Nanobody recognition of a YlxR family protein

The target was a YlxR family protein from Bacteria candidate phyla, possibly a single domain of it: MPKHQPIRTCIATGVKKPKNELVRLVRLQDEKTGKELVKVDPKGKLRGRGASLDATLEAFDLALKKKAIERALKLERKLTPPETEQLRTDFQEVIDERNFRQGNKVVRFKISKEELDAKLENHQGS

The starting nanobody, numbered sequentially along its chain: QVQLVETGGGLVQPGGSLRLSCTASGFTVGKNDMTWYRQAPGKQRELVAVIWKVTGSINYTDSVRGRFTISRDNTKNMVYLQMNSLKPEDTAVYYCNVYGSDSWGQGTQVTVSS

Backbone model:
Amino acid sequence: MPKHQPIRTCIATGVKKPKNELVRLVRLQDEKTGKELVKVDPKGKLRGRGASLDATLEAFDLALKKKAIERALKLERKLTPPETEQLRTDFQEVIDERNFRQGNKVVRFKISKEELDAKLENHQGS
Amino acid sequence: QVQLVETGGGLVQPGGSLRLSCTASGFTVGKNDMTWYRQAPGKQRELVAVIWKVTGSINYTDSVRGRFTISRDNTKNMVYLQMNSLKPEDTAVYYCNVYGSDSWGQGTQVTVSS
């Protein structure tokens, strides 16, 4: 049985959990611009400095409040509000995917047409 | 304007196969969580398959796992649902959508009957 998982610490709450119960964030560099990027790395396969968060939006929001993401990833700049908003959305997706995979019902929520159009506009053109 | 158009439905015998297509306009399929839902007469719409943007994972509802395959073609901005080993209980109108959306197209009818 490969029940052994390395233990990692949530950078926001200090909770210690097996690696597969946390969500990894990773620092990357944009190949074209050289700009630091932060992405959610749910499978742990992206190369870069990483940091772990408990798989809840509460932990994610706490990390933003404490600037724990910038510190743990040793960023040379602050994340901007649009960057943190996008990161939060990606983080929520990982939570939803894991709930679905574990047999938990994914809570189907209704969003307004205005909210949906805004979400899709942010993804347009790339 | 965001639009999703489902095609490829039809009448098929049990054990048969169909491939549904979803053509997207006004947004990029590869940048969104794409889903297939279905609705049988008198029943609530249910999630069939999802392809997640961030994780790259694909999930299926239990009743279709192993028989249905969701995929996408980013160059054509399309999503597909390959349906194999079809059963009468798969009879429904099938819808493509973005995960979380409450805005539905007309769907495409799949009827599995001998």
């Amino acid at each position: 049985m490969p029940k052994h998982q390395p233990i990692r610490t949530c950078i926001a709450t200090g909770v210690k959990k097996p690696k597969n119960e946390l969500v990894r964030l990773v620092r990357l560099q944009d190949e074209k611009t050289g700009k630091e990027l932060v992405k959610v790395d749910p499978k742990g396969k992206l190369r870069g400095r990483g940091a772990s968060l408990d798989a809840t939006l509460e932990a994610f929001d706490l990390a933003l409040k404490k600037k724990a993401i910038e510190r743990a990833l040793k960023l040379e700049r602050k994340l901007t509000p649009p960057e943190t908003e996008q990161l939060r959305t990606d983080f929520q997706e990982v939570i939803d995917e894991r709930n679905f995979r574990q047999g938990n019902k994914v809570v189907r929520f209704k969003i307004s047409k205005e909210e949906l159009d805004a979400k899709l506009e942010n993804h347009q053109g790339s | 304007q965001v639009q999703l158009v489902e095609t490829g439905g039809g009448l098929v015998q049990p054990g048969g196969s169909l491939r549904l297509s979803c053509t997207a306009s006004g947004f990029t399929v590869g940048k969104n969580d794409m889903t297939w839902y279905r609705q049988a007469p008198g029943k609530q719409r249910e999630l069939v398959a999802v392809i997640w943007k961030v994780t790259g994972s694909i999930n299926y509802t239990d009743s279709v796992r192993g028989r249905f395959t969701i995929s996408r073609d980013n160059t054509k901005n399309m999503v597909y649902l390959q349906m194999n080993s079809l059963k009468p209980e798969d009879t429904a109108v099938y819808y493509c959508n973005v995960y979380g959306s409450d805005s539905w197209g007309q769907g495409t009818q799949v009827t599995v009957s001998s």

All structures and binding outcomes here were computed, and none came from an assay.

Round 1. Thr55Asn + Ser57Asp + Tyr99His was predicted to weaken binding relative to the starting design. The first two mutations lay in CDR2 and the third in CDR3. Neither design had a reliable pose on the target, so contacts could not explain the difference. The starting design remained the parent.

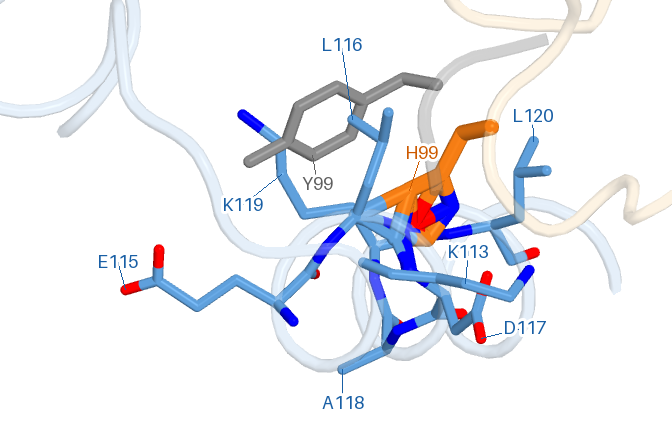
Tyr99His near target residues Lys113 and Glu115 to Leu120, with the old binder laid onto the new pose, the old side chain in gray, the new one in orange and target residues in blue. Throughout, dashed lines are the polar contacts of just the one model drawn; the text counts only contacts that most of the models share.

Round 2. Carrying Thr28Leu + Asp33Asn, the binder improved on its parent in predicted binding. With these CDR1 mutations a credible pose emerged, in which Asn33 hydrogen-bonded to target Glu93 and Leu28 only grazed target Gln124. Replacing a carboxylate with a neutral amide plausibly removed repulsion from Glu93 and supplied a hydrogen-bond donor, although the two mutations were not tested apart. This variant became the parent.

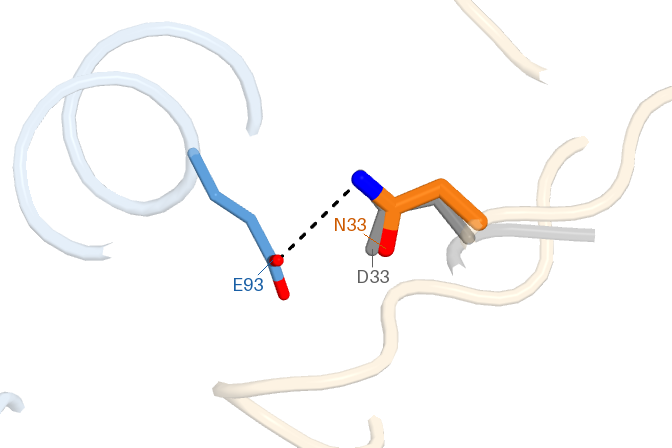
Asp33Asn beside target Glu93.

Round 3. The Trp52Phe + Val54Gln variant was predicted to be a far weaker binder than its parent. In the parent's CDR2, Trp52 lay against target Glu93, Asp96 and Glu97, while Val54 packed against target Asp90 and Glu93 and made a backbone hydrogen bond to the latter. The variant could not be placed with confidence. Either the smaller ring or the longer, polar side chain might have unsettled the loop, and the pair was discarded.

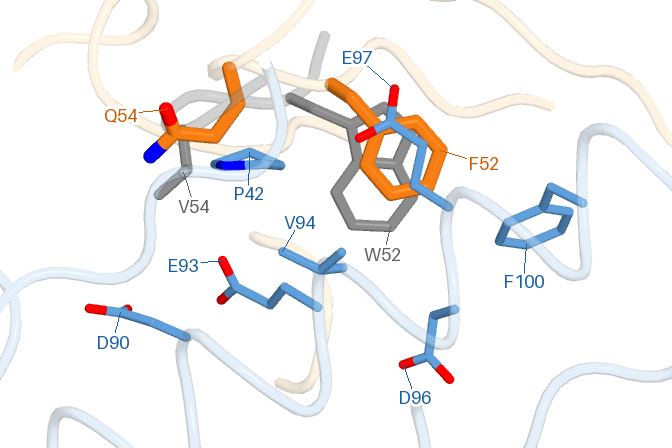
Trp52Phe + Val54Gln with target residues including Asp90, Glu93, Asp96 and Glu97.

Round 4. Trp52Phe + Ser101Arg was expected to weaken binding greatly. Ser101, in CDR3, had rested against target Leu116, but the variant had no dependable pose and was dropped. Two successive losses now shared Trp52Phe, suggesting that the broad indole covered the target's helical surface better than a phenyl ring could. Neither round isolated that mutation.

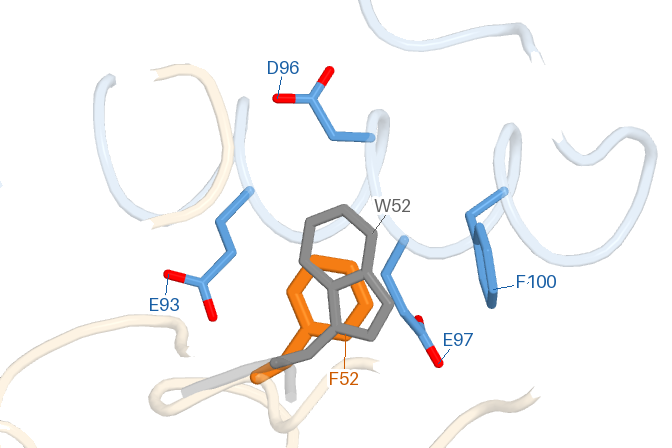
Trp52Phe with target Glu93, Asp96, Glu97 and Phe100.

Round 5. With Val54Arg + Thr55Arg + Ser103Glu, the binder was severely impaired in predicted binding. Val54 and Thr55 had both made backbone hydrogen bonds to target Glu93, with Thr55 also fitting against target Pro42 and Glu97. Ser103, in CDR3, had contacted target Lys113. Although the new charges looked complementary to the nearby target residues, no reliable pose remained. Two arginines may have been too bulky for the close-fitting CDR2 tip, and the parent was retained.

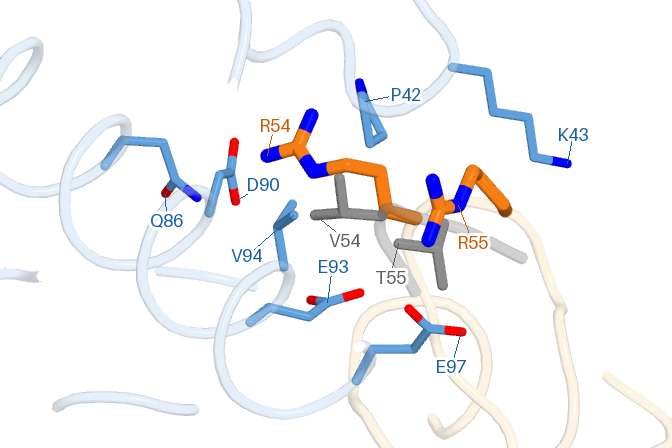
Thr55Arg + Val54Arg laid onto the earlier pose, with target residues including Pro42, Lys43, Asp90, Glu93 and Glu97.

Round 6. Built from the same parent, the Lys31Ser + Lys53Val + Asp102Asn variant was the stronger binder in the prediction. It gave up two salt bridges, from Lys53 to target Asp90 and from Asp102 to target Lys110. Val53 nevertheless kept the backbone hydrogen bond to target Glu93, Asn102 still packed against Lys110, and CDR1 position 31 remained peripheral. Binder Thr55 gained packing against target Val94. Closer seating of CDR2 may have outweighed the ion pairs, which often contribute little when exposed to water. All three mutations were carried forward.

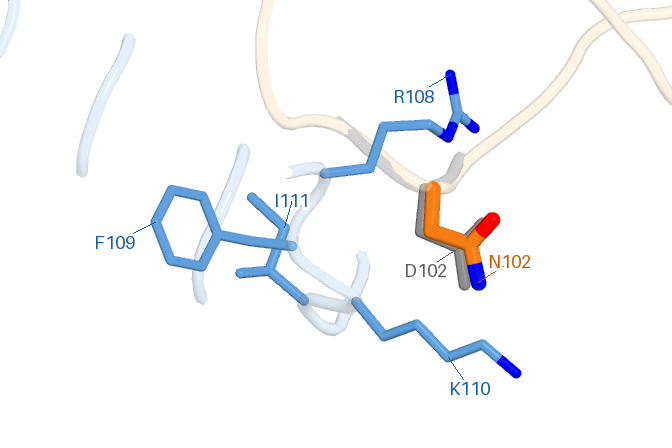
Asp102Asn beside target Arg108, Phe109, Lys110 and Ile111.

Round 7. Val54Thr + Ser101Arg was predicted to weaken binding sharply. Val54 had packed against target Pro42, Asp90 and Glu93, and Ser101 against target Leu116, but the variant lacked a trustworthy pose. Threonine resembles valine in shape, so a hydroxyl poorly placed for hydrogen bonding was one possible cost. Its effect could not be separated from that of the arginine, and the parent stood.

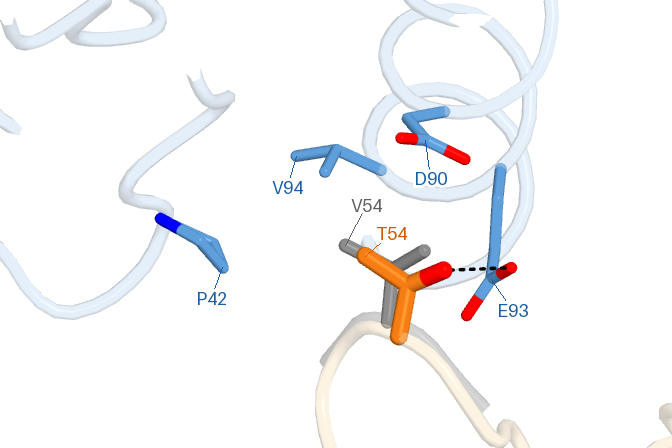
Val54Thr with target Pro42, Asp90, Glu93 and Val94.

Round 8. Carrying Leu28Phe + Val54Pro + Ser57Arg, the binder fell far below its parent in expected binding. Leu28 had only brushed the target's C-terminal end, whereas Val54 made a backbone hydrogen bond to target Glu93 and Ser57 hydrogen-bonded to target Glu97. Proline has no backbone NH to donate, and arginine could hardly reproduce serine's short reach. Either might explain why no convincing pose was found. The variant was set aside.

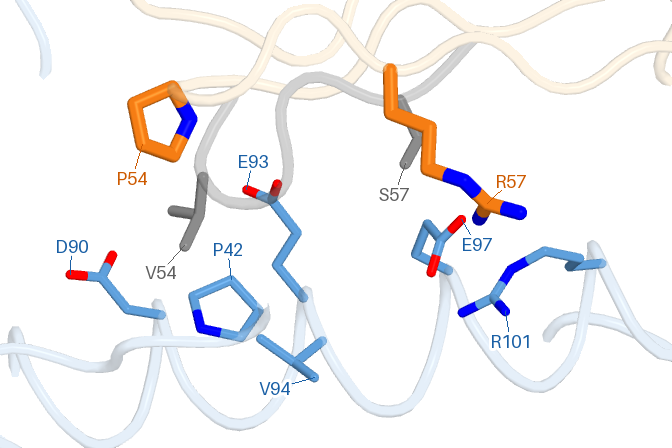
Val54Pro + Ser57Arg laid onto the earlier pose, with target residues including Asp90, Glu93, Glu97 and Arg101.

Round 9. The Gly26Thr + Phe27Asn variant was modelled as a weaker binder than the parent. CDR1 position 26 made no lasting contact with the target in either design. Phe27 had packed against target Leu120, but Asn27 lost that contact, and the pose shifted. Loss of the hydrophobic pairing was a plausible cause, as was reduced loop flexibility without the glycine. Neither mutation was kept.

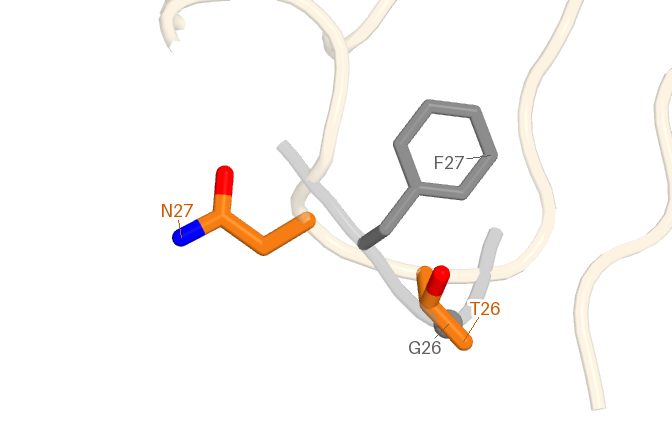
Phe27Asn + Gly26Thr, with the old binder laid onto the new pose and no target residue close enough to be drawn.

Round 10. Tyr99Leu + Asn102Asp + Ser103Ile, all in CDR3, was expected to weaken binding. Tyr99 had packed against target Asp96 and Val106, and Asn102 against target Lys110, but their replacements merely skimmed target Ile111. Restoring Asp102 thus did not restore its salt bridge. Ile103 gained packing against target Lys113, and binder Leu28 against target His123. These gains apparently fell short of what the aromatic ring and Asn102 had provided, and the parent was unchanged.

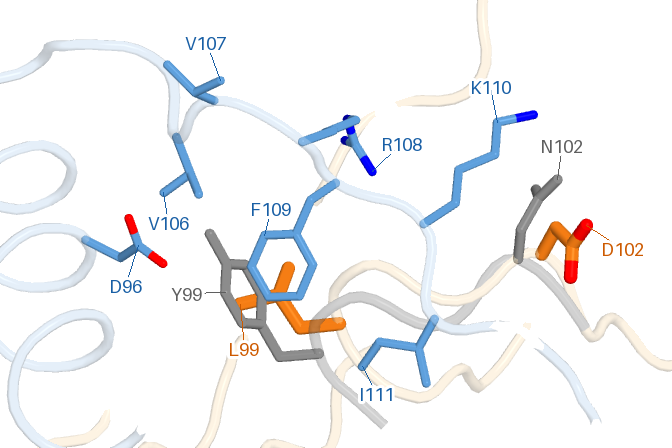
Tyr99Leu + Asn102Asp with target Asp96 and Val106 to Ile111.

Round 11. With Val53Tyr + Thr55Lys + Asn59Ile, the binder was greatly impaired in computed binding. In the parent's CDR2, Val53 and Thr55 made backbone hydrogen bonds to target Glu93, Thr55 nestled against target Pro42, Val94 and Glu97, and Asn59 lay against target Phe100. The variant had no reliable pose and was discarded. As in round 5, a long cation at position 55 may have been hard to accommodate, though the other mutations could also have contributed.

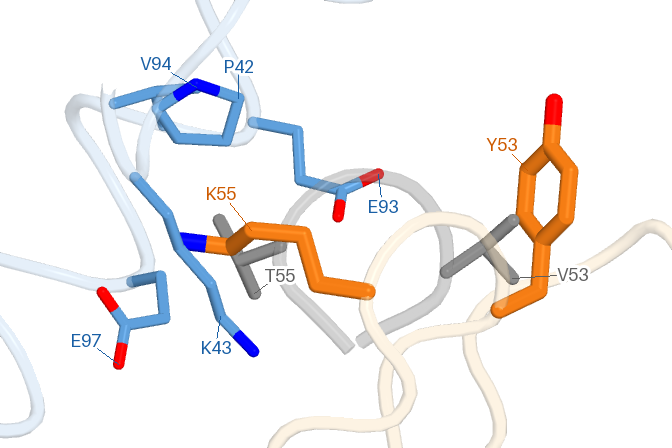
Thr55Lys + Val53Tyr laid onto the earlier pose, with target Pro42, Lys43, Glu93, Val94 and Glu97.

Round 12. The Val98Thr + Asn102Gly variant was the weaker binder by prediction. Val98 had packed against target Leu116 and Leu120, whereas the more polar Thr98 made no persistent contact. Gly102, lacking a side chain, kept only a glancing contact with target Lys110. Both mutations reduced CDR3 packing, which probably accounted for the decline, and the parent was retained.

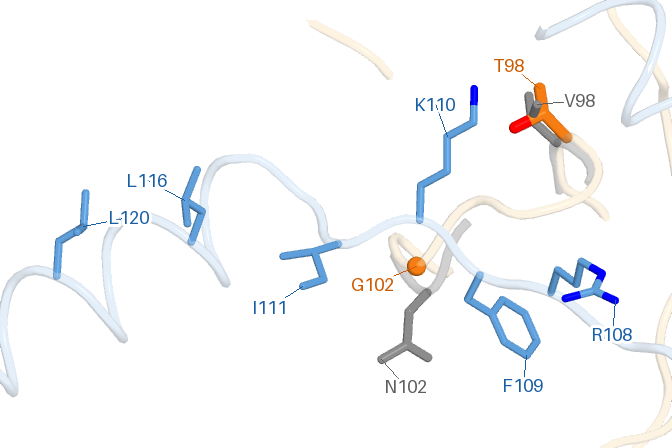
Asn102Gly + Val98Thr with target residues including Lys110, Leu116 and Leu120.

Round 13. Asn33Thr + Val53Lys was predicted to leave binding about unchanged. Thr33 preserved a hydrogen bond to target Glu93, though not the packing that Asn33 had made. Lys53 recovered the salt bridge to target Asp90, but binder positions 53, 54 and 55 all lost their backbone hydrogen bonds to Glu93. The gain and losses seemed to cancel, and the parent stayed in place.

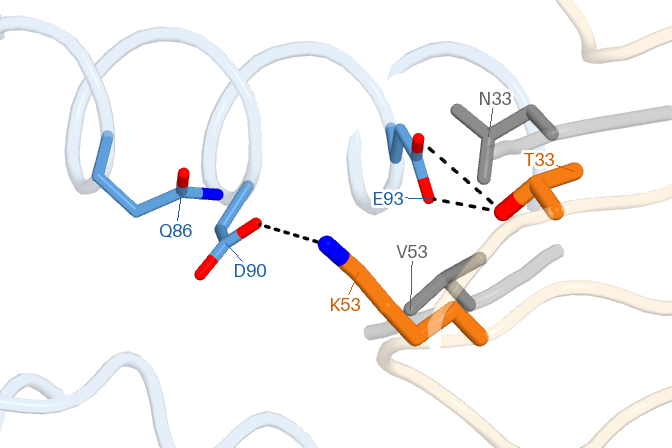
Val53Lys + Asn33Thr with target Gln86, Asp90 and Glu93.

Round 14. Carrying Val29Ser + Ser101Arg, the binder surpassed its parent in predicted binding. Ser29, in CDR1, made a faint new contact with target Gln86, and Arg101 gave up the packing of Ser101 against target Leu116. The larger changes came elsewhere as the pose shifted. Binder Ser31 gained a hydrogen bond to target Gln86, Asn33 a backbone hydrogen bond to target Glu93, and Val54 packing against target Val94. Binder Thr55 lost its backbone bond to Glu93 and its contact with Val94, and Ser57 its packing against target Glu97. The benefit therefore appeared indirect, and Ser101Arg, present in two earlier losses, was evidently tolerable here. This variant became the parent.

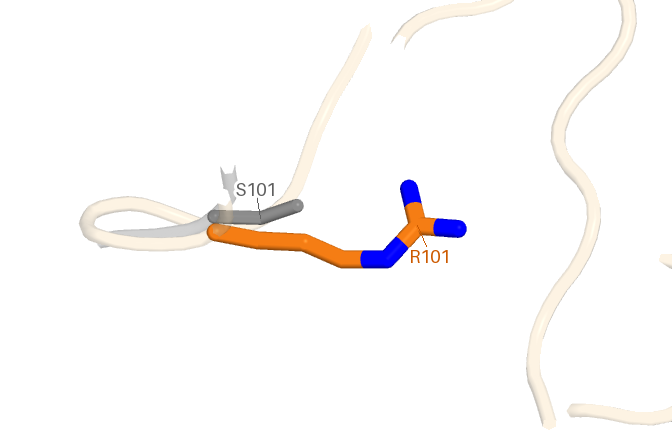
Ser101Arg, with the old binder laid onto the new pose and no target residue near enough to be drawn.

Round 15. The Ser29Val + Asn32Tyr + Ile58Thr variant was predicted to bind far more weakly than its parent. In CDR1, Asn32 had lightly touched target Thr89 and Glu93. Tyr32 instead packed against target Leu120 and His123 and hydrogen-bonded to His123 and the backbone of target Lys119. Val29 lost touch with the target, while Thr58, in CDR2, grazed target Arg101. The pose moved, binder Thr55 regained its former contacts, and binder Val2 met Leu120, but the round 14 gains at Ser31, Asn33 and Val54 vanished. Those gains seemed to matter more than contacts near the target's C-terminus, and the variant was dropped.

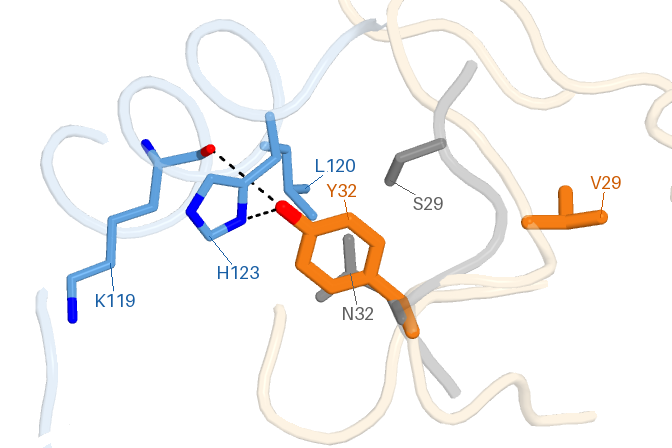
Asn32Tyr + Ser29Val with target Lys119, Leu120 and His123, the old binder laid onto the new pose.

Round 16. Val50Ala + Ile58Val, both in CDR2, was expected to weaken binding. Ala50 still packed against target Phe100. Unlike Ile58, Val58 engaged the target, packing against its Phe109 and Ile111 and forming a backbone-to-backbone hydrogen bond with Phe109. In the shifted pose, however, binder Thr55 lost its packing against target Lys43 and its hydrogen bond to target Glu97. Loosening the CDR2 tip may have cost more than the new contacts supplied. The parent was kept.

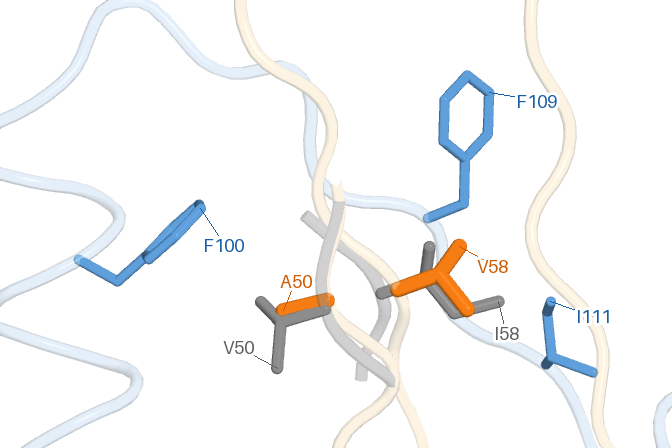
Ile58Val + Val50Ala with target Phe100, Phe109 and Ile111, the old binder laid onto the new pose.

Round 17. With Val53Ser + Val54Gln + Ile58Thr, the binder was improved in modelled binding. The valines had hydrogen-bonded to target Glu93 only through their backbone. Ser53 now bonded to it through its side chain, and Gln54 to both Glu93 and target Asp90 while packing against target Val40 and Val94. Thr58 only brushed target Arg101. As the pose adjusted, binder Thr55 gained a backbone hydrogen bond to target Lys43, and binder Asn33 packed against Glu93 and bonded to that residue's backbone in place of using its own. Binder Ser31 lost its bond to target Gln86, and binder Val50 its contact with target Phe100. Neutral donors apparently suited the acidic patch, and the success of Gln54 here cast further suspicion on Trp52Phe in round 3. All three mutations were carried forward.

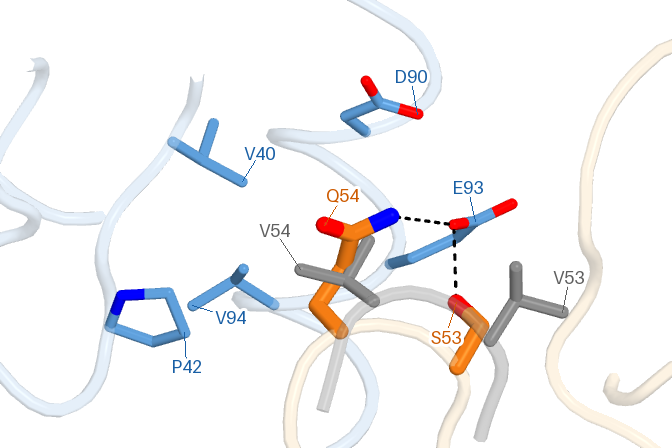
Val54Gln + Val53Ser with target Val40, Pro42, Asp90, Glu93 and Val94.

Round 18. The Thr55Pro + Thr58Tyr variant was a far weaker binder than its parent in the prediction. Thr55 had packed against target Pro42, Lys43 and Glu97, bonding to Lys43 through its backbone and to Glu97 through its hydroxyl. Thr58 had made only slight contact with target Arg101. The variant could not be confidently positioned and was discarded. Proline removed the hydroxyl and constrained the backbone, making it the likelier cause, although the bulky tyrosine was not excluded.

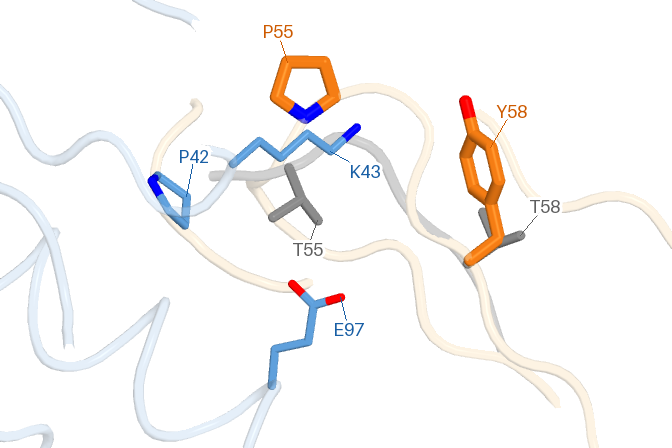
Thr55Pro + Thr58Tyr laid onto the earlier pose, with target Pro42, Lys43 and Glu97.

Round 19. Asn33Thr + Gln54Val + Thr55Val was predicted to weaken binding. Thr33 still hydrogen-bonded to target Glu93, and the two valines packed against target Pro42 and the adjoining helix. However, the hydrogen bonds from Gln54 and Thr55 were all gone. In the shifted pose, binder Asn59 lost its bond to target Arg101 and binder Tyr99 its packing against target Phe100, while binder Val2 gained contacts with target Asp117, Leu120 and Glu121. Packing alone seemed unable to replace the polar network, and the parent was retained.

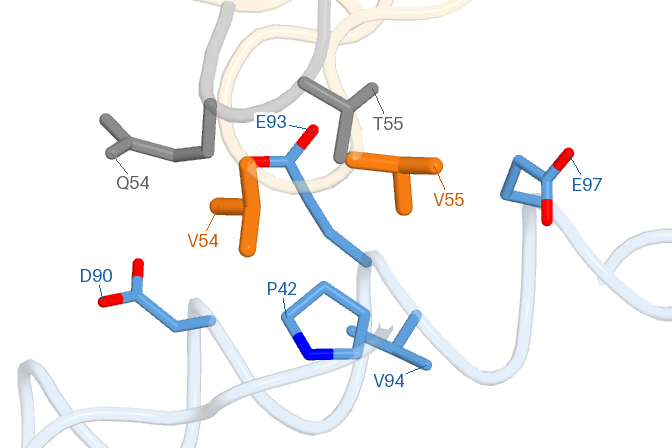
Gln54Val + Thr55Val with target Pro42, Asp90, Glu93, Val94 and Glu97.

The best design overall was the round 17 variant, which had a confidently modelled interface and far better predicted binding than the start. It carried Thr28Leu + Val29Ser + Lys31Ser + Asp33Asn + Lys53Ser + Val54Gln + Ile58Thr + Ser101Arg + Asp102Asn.

Its sequence was: QVQLVETGGGLVQPGGSLRLSCTASGFLSGSNNMTWYRQAPGKQRELVAVIWSQTGSTNYTDSVRGRFTISRDNTKNMVYLQMNSLKPEDTAVYYCNVYGRNSWGQGTQVTVSS

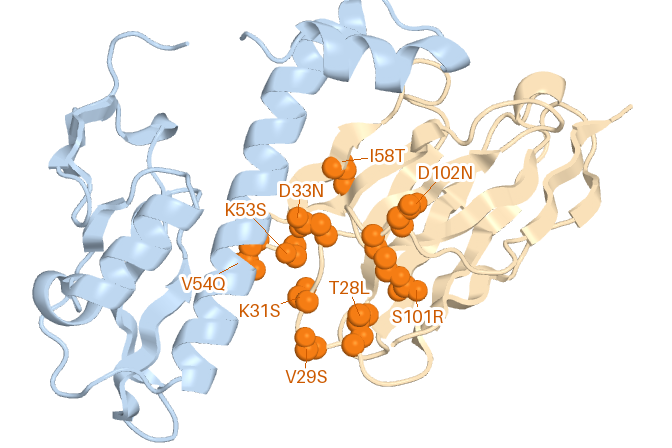
The whole final complex, with the target in pale blue, the binder in pale orange and the side chains that differ from the start as orange spheres.

The predictions favored a binder that met the target's acidic helical face, at Asp90, Glu93 and Glu97, with neutral hydrogen-bond donors. Binder Asn33 and Ser53 engaged Glu93, and Gln54 linked Asp90 with Glu93 while packing against target Val40 and Val94. A small hydroxyl-bearing residue, Thr55, joined Glu97 to the target's Pro42 and Lys43 loop. Alongside this network, the binder's aromatic Trp52 and Tyr99 covered target Asp96 and Phe100. Framework Leu47 and CDR2 Asn59 also packed against Phe100, and Asn59 hydrogen-bonded to target Arg101. Framework Arg65 remained close to the like charge of target Arg108, a possible liability that was never tested.

Since mutations always came in groups, the cautions were inferences too. The predictions disfavored smaller side chains at binder positions 52 and 99, proline at 54 or 55, and any tested replacement of Thr55, especially a long cation. An acid at position 33, facing target Glu93, also looked unfavorable. Added salt bridges or peripheral contacts brought no predicted benefit when they came at the expense of the hydrogen bonds from CDR1 and CDR2 to the target's acidic helix.